The target is a bacterial integron gene cassette protein. Its binding site spans several strands, a short helix and loops that carry acidic residues.

Target sequence: MKKRVESAIRLILENIGEGWFIILEEPDTEKFVQFAYDEDTGLIFDLPFQALDEDELVRARQVLGEAGVGDEVASIFDSPDGEAIGEQRSFNSMVGSDVEQAVDLVHRVFTYVYGFDDKTRFNVTISC

The starting binder is a nanobody: AVQLQASGGGFVQPGGSLRLSCAASGFTISSYNMGWFRQAPGKEREFVSYISRKGYNTLYEDSVKGRFTISRDNSKNTVYLQMNSLRAEDTATYYCAALKTGPGGRIIVEYWGQGTQVTVSS

Structure prediction before any mutation:
Amino acid sequence: MKKRVESAIRLILENIGEGWFIILEEPDTEKFVQFAYDEDTGLIFDLPFQALDEDELVRARQVLGEAGVGDEVASIFDSPDGEAIGEQRSFNSMVGSDVEQAVDLVHRVFTYVYGFDDKTRFNVTISC
Amino acid sequence: AVQLQASGGGFVQPGGSLRLSCAASGFTISSYNMGWFRQAPGKEREFVSYISRKGYNTLYEDSVKGRFTISRDNSKNTVYLQMNSLRAEDTATYYCAALKTGPGGRIIVEYWGQGTQVTVSS
Repeated sequence: MKKRVESAIRLILENIGEGWFIILEEPDTEKFVQFAYDEDTGLIFDLPFQALDEDELVRARQVLGEAGVGDEVASIFDSPDGEAIGEQRSFNSMVGSDVEQAVDLVHRVFTYVYGFDDKTRFNVTISC
Repeated sequence: AVQLQASGGGFVQPGGSLRLSCAASGFTISSYNMGWFRQAPGKEREFVSYISRKGYNTLYEDSVKGRFTISRDNSKNTVYLQMNSLRAEDTATYYCAALKTGPGGRIIVEYWGQGTQVTVSS
């Protein structure tokens, strides 16, 4: 698991542009984590609440809290460049260029929040 | 052209039920998260519910949780909203929407549907 995640993150860092983000998703359950990229700060981890059921949310607060990651407001927008029309939440952390930390956060969520094992497959999607 | 057509609205008594449908044309909803929004007269449009591309993940606004159920049938290119235990405060025009997830967990409307009126009154 960790080596596959590391390989995906390193490959994406070689190809990702400003304002892009990447999604690591198990396709049969749609459970995912994602990273935004900012030229000034690097990778930004996020785990949106729309990915979590109630039990997973409790586990995520504990597991990510132990790594210093809290949740914050994430807005709902009425169009790509539009106005905020609602709120939901996401766990968010600035990782920068620390690939080892990025891998650790994904592993924490996949293993201890989602219950994935070393054989669990995931897709990598780049979005811009 | 992309179109989302909501239907199934109507007049019901408090405590009653309605099932809304939203049929898509010009694109395949299997590639989109989907949602329902509503707008009462004189109020801003507000989020109601969200469903992921395959339907495994849902999110509900607090006031409808336990009463409303979002679902989808990708083979029919249609999303649904089952509304139970309706209250006068649920009176609104209901809109379906095709959604994407943005950076930081944002939810972004890509396409809006035409609305269907729901009126709950005794």

Numbering is sequential along each chain, with no antibody scheme. The binder's CDR2 loop meets the target around E30, while CDR3 runs alongside target residues S75 to F77. All structures here, and all verdicts on binding, are computed rather than measured.

## Mutant 1: Y56R

Q: In CDR2, Y56 rests against the target's D28, T29 and E30, and its backbone hydrogen-bonds to E30. What does Y56R do?

A: Predicted affinity is higher, and Y56R is carried forward. Arginine keeps the T29 and E30 contacts and hydrogen-bonds to the D28 backbone, while the binder's N57 gains a bond to the target's T29 backbone. A positive charge probably suits this acidic loop.

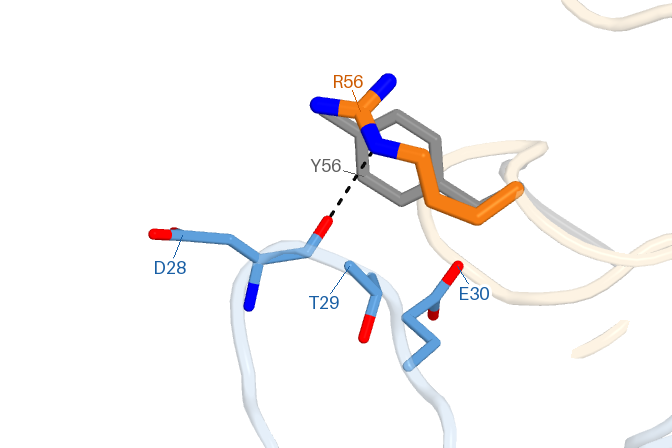
Y56R beside target D28, T29 and E30, with the old side chain gray, the new one orange and target residues blue. The close-ups each come from a single predicted structure, whose polar contacts are dashed; only those that persist from model to model count as bonds in the text.

## Mutant 2: R56Y+I108G

Q: R56 lies along target D28 to E30, and I108 in CDR3 touches target S79 and P80. How does R56Y+I108G fare?

A: It scores far below the best design so far, and no reliable complex emerges. The starting design docks with Y56, so I108G is the likelier cause: glycine removes a hydrophobic side chain and may loosen CDR3.

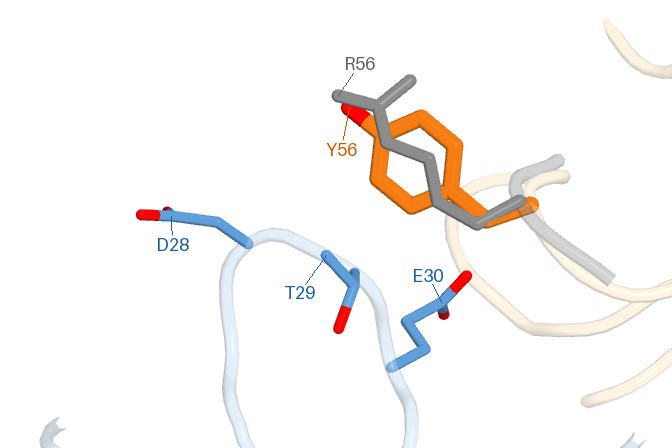
R56Y near target D28, T29 and E30.

## Mutant 3: I107L

Q: I107 in CDR3 contacts target Q50, I76 and Q88, and pairs backbone to backbone with S75 and F77. Does the isomer swap I107L matter?

A: The mutant is predicted to bind more weakly and is set aside. Leucine loses the Q88 contact and the S75 bond, suggesting that in this version of the loop its shape disturbs the pairing.

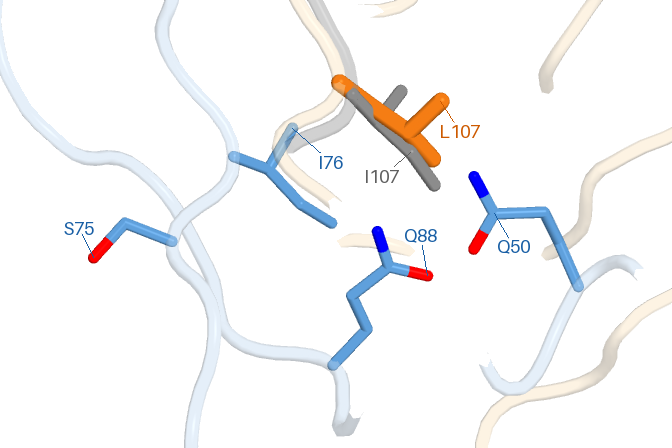
I107L among target Q50, S75, I76 and Q88.

## Mutant 4: R106N+I107P

Q: R106 leans on target F77, next to where I107 pairs with the target strand. What follows from R106N+I107P?

A: Predicted affinity is far lower. N106 touches target S75 and F77, but P107 loses the S75 bond and the Q50 and Q88 contacts, and CDR3 also lets go of target F21, Q34 and D46. Proline lacks the amide hydrogen used in strand pairing, a plausible cause, although neither substitution is tested alone.

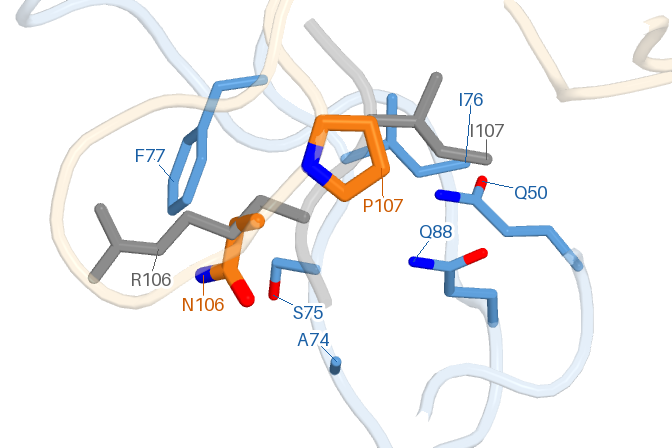
R106N+I107P with target Q50, S75, I76, F77 and Q88.

## Mutant 5: G105M

Q: The backbone of G105 in CDR3 hydrogen-bonds to target D46, Q50 and Q88. What happens when G105M adds a side chain?

A: Predicted affinity is about the same, and glycine stays. Methionine reaches target F21, Q34, F35, A36 and D46, but glycine's hydrogen bonds disappear, as do neighboring bonds to target Q34 and S75. The gains and losses seem to cancel.

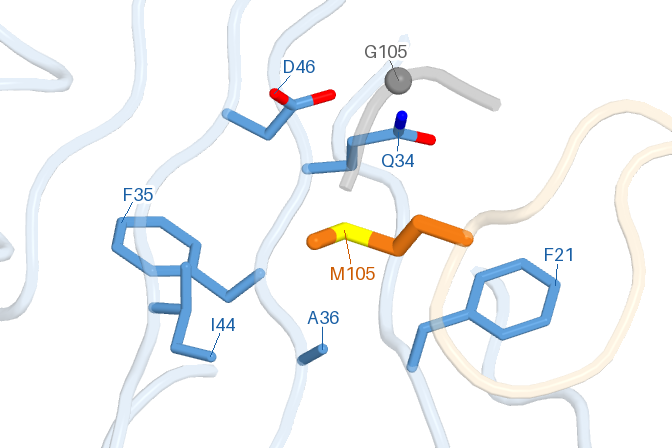
G105M near target F21, Q34, A36 and D46, with the old binder laid onto the new pose.

## Mutant 6: R56G

Q: R56 bonds to the target's D28 backbone and lies against T29 and E30. What is the effect of R56G?

A: The substitution is computed to be unfavorable. At this position only the backbone bond to E30 survives, and the binder's N57 loses its bond to target T29. Losing both charge and packing probably accounts for the decline.

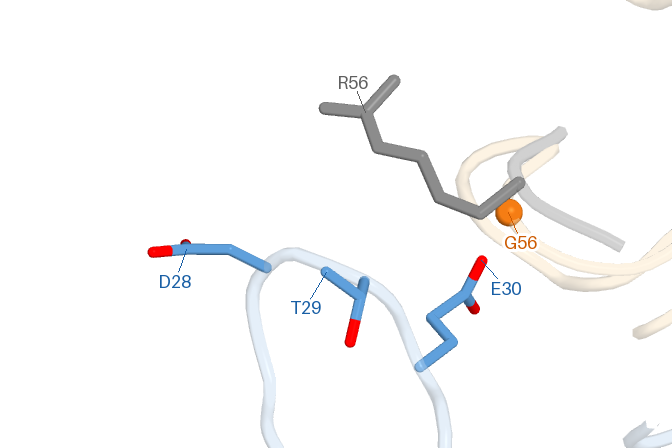
R56G beside target D28, T29 and E30.

## Mutant 7: R106K

Q: R106 sits against target F77. How does R106K, which preserves the charge, compare?

A: It scores below the best design so far. Lysine still touches F77, but backbone bonds from binder G102 to target Q34 and from binder G105 to target Q50 are lost. Positive charge alone apparently does not determine the fit here.

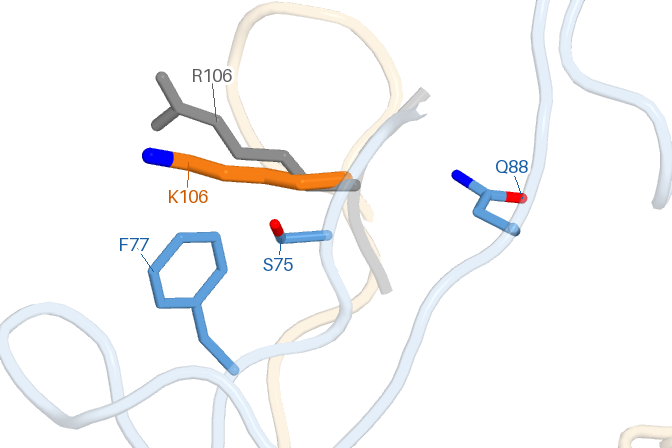
R106K with target S75, F77 and Q88.

## Mutant 8: R106T

Q: What if R106T replaces that same arginine on target F77 with a short, neutral residue?

A: This mutant is predicted to bind more tightly and becomes the best design so far. Threonine touches both S75 and F77, and target Q50 gains a hydrogen bond from binder Y50 while losing the one from G105. Threonine's β-branched shape favors an extended backbone, which may help CDR3 lie along the target strand.

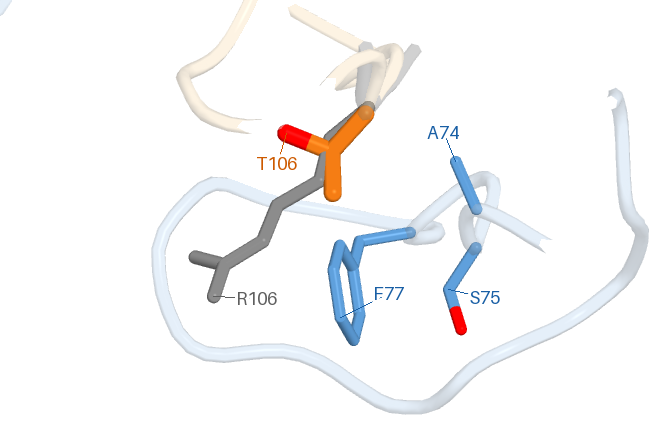
R106T with target A74, S75 and F77.

## Mutant 9: R56S

Q: R56 still contacts target D28, T29 and E30. How does a small polar residue fare in R56S?

A: Predicted affinity is much lower. Serine keeps those contacts and adds a bond to E30, though binder N57 and L59 lose touch with target A51 and Q88, respectively. The missing charge may contribute, but the contacts do not explain so large a drop.

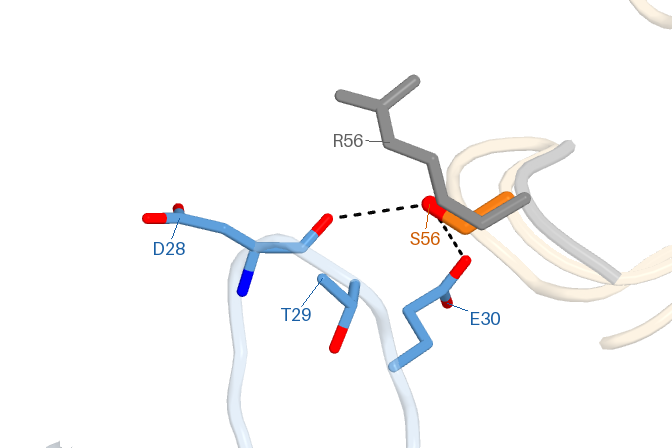
R56S next to target D28, T29 and E30.

## Mutant 10: N57R

Q: N57 in CDR2 hydrogen-bonds to target K31 and the backbone of T29 and E30, and also touches A51. What does N57R bring?

A: It scores far below the best design so far, with no dependable binding geometry. Arginine is probably too long to reproduce asparagine's hydrogen bonds, and it may be repelled by K31.

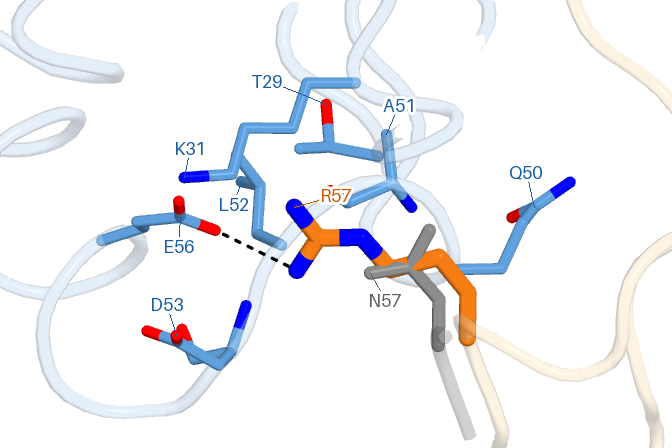
N57R near target T29, K31, Q50 and A51.

## Mutant 11: N33Y+S52D

Q: N33 in CDR1 only grazes target Q50, while S52 in CDR2 hydrogen-bonds to target E30. What comes of N33Y+S52D?

A: The pair is computed to be strongly unfavorable, and the binder's placement is uncertain. Aspartate could repel E30, or tyrosine could crowd the interface, but their effects cannot be separated.

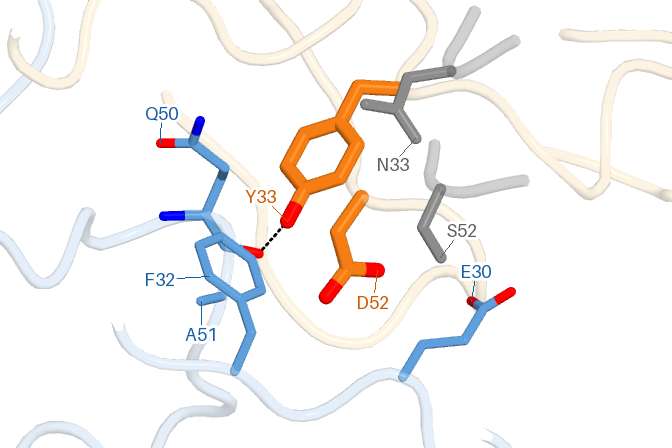
N33Y+S52D with target E30, F32, Q50 and A51.

## Mutant 12: L59I

Q: L59 in CDR2 nestles against target Q50 and Q88. What happens when L59I moves its branch point?

A: The mutant is predicted to bind far more weakly, and no convincing complex is found. Branching nearer the backbone may spoil a close fit, though there are no reliable contacts to confirm this.

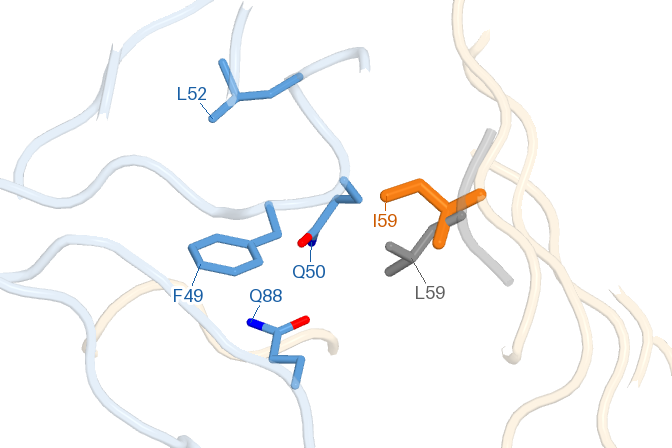
L59I near target F49, Q50, L52 and Q88.

## Mutant 13: Y50N

Q: The binder's Y50, in CDR2, lies against the target's Q50 and hydrogen-bonds to it. How does Y50N turn out?

A: Predicted affinity is far lower, and the binder cannot be placed with confidence. Asparagine can form hydrogen bonds, but it is probably too small to fill the space left by the aromatic ring.

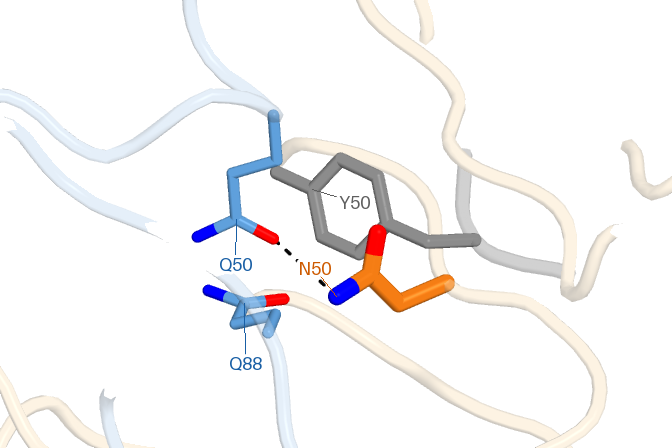
Y50N beside target Q50 and Q88.

## Mutant 14: G104L+I107L

Q: In CDR3, G104 bonds through its backbone to target D46, while I107 touches target Q50, I76 and Q88 and pairs with S75 and F77. What does G104L+I107L do?

A: It scores above the best design so far, and both substitutions are carried forward. L104 keeps the D46 bond and adds hydrophobic contact with target A36 and I44. L107 loses Q88 but retains its backbone pairing, and binder T106 slips off target S75. Since I107L alone is computed to be unfavorable, G104L may supply the gain, although that earlier mutant has R106 and G104L is never tested alone.

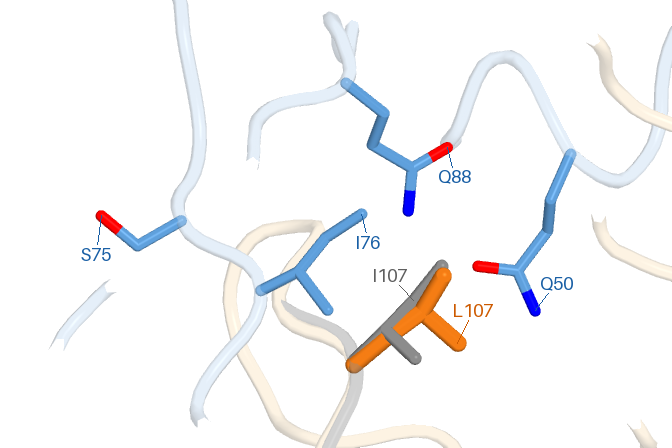
I107L with target Q50, S75, I76 and Q88.

## Mutant 15: V109N

Q: V109 in CDR3 pairs with the backbone of target F77 and touches D78. Does the polar substitution V109N make a difference?

A: Predicted affinity is essentially unchanged, and valine stays. Asparagine keeps these contacts and adds a bond to the F77 backbone, while binder I108 loses target S79. The backbone pairing may matter more here than the side chain.

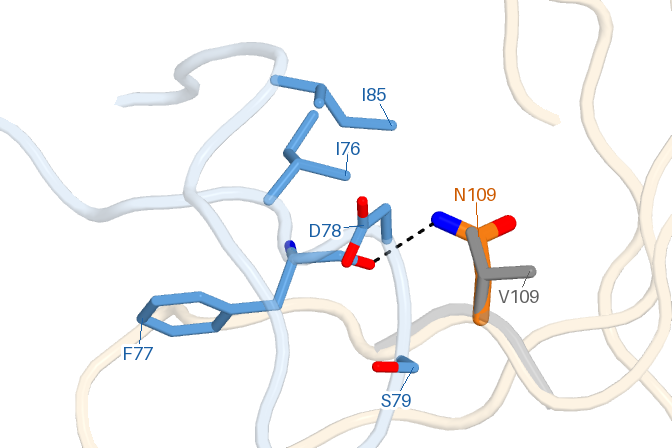
V109N near target F77, D78 and S79.

## Mutant 16: L107T

Q: L107 rests on target Q50 and I76 and pairs with S75 and F77. What is the result of L107T?

A: It scores far below the best design so far. Threonine gains a hydrogen bond to target Q88 but loses Q50 and S75, and binder Y50, N57 and L59 also shed contacts. A larger hydrophobic residue here seems to support both CDR3 and CDR2.

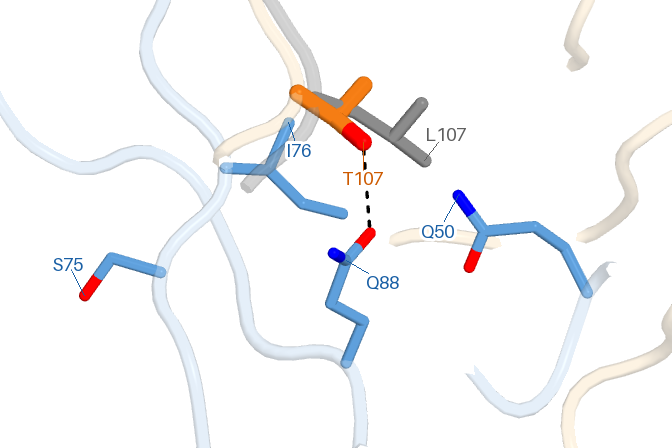
L107T among target Q50, S75, I76 and Q88.

## Mutant 17: Y50F

Q: Binder Y50 both touches and hydrogen-bonds to target Q50. What happens when Y50F removes its hydroxyl?

A: The mutant is predicted to bind about as tightly, and tyrosine is kept. Phenylalanine loses the hydrogen bond but still lies against Q50. Together with Y50N, this suggests that the ring matters more than the hydroxyl.

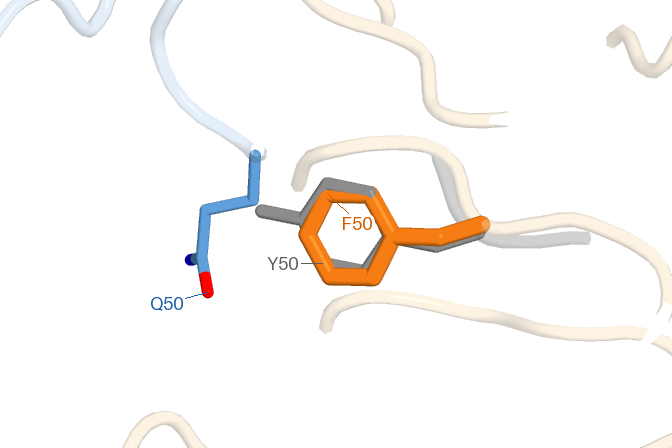
Y50F beside target Q50.

## The best design and what the target wants

The best design overall is mutant 14, which carries Y56R+G104L+R106T+I107L. Its predicted affinity is far higher than that of the start, and its interface is modelled with confidence.

Final sequence: AVQLQASGGGFVQPGGSLRLSCAASGFTISSYNMGWFRQAPGKEREFVSYISRKGRNTLYEDSVKGRFTISRDNSKNTVYLQMNSLRAEDTATYYCAALKTGPLGTLIVEYWGQGTQVTVSS

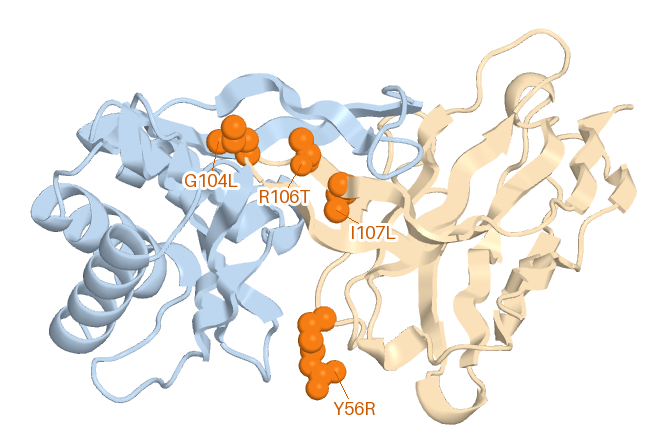
The whole final complex, with the target pale blue, the binder pale orange and the side chains that differ from the start as orange spheres.

In CDR2, the predictions favor arginine at binder position 56, facing the target's acidic D28 to E30 stretch, flanked by the compact hydrogen-bonding residues S52 and N57. Against target Q50, they favor an aromatic ring at binder position 50 and leucine at 59.

In CDR3, they favor a backbone that pairs with target S75 and F77, with threonine at binder position 106 and bulky aliphatic residues at 107 and 108. Leucine at 104, reaching target A36 and I44, is favored in combination with leucine at 107. Methionine at 105 and asparagine at 109 are tolerated without predicted benefit.

The predictions argue against small residues at binder positions 50 and 56, arginine at 57, isoleucine at 59, lysine at 106 and threonine at 107. Proline at 107, glycine at 108 and aspartate at 52 are also suspect, though each appears only alongside another substitution.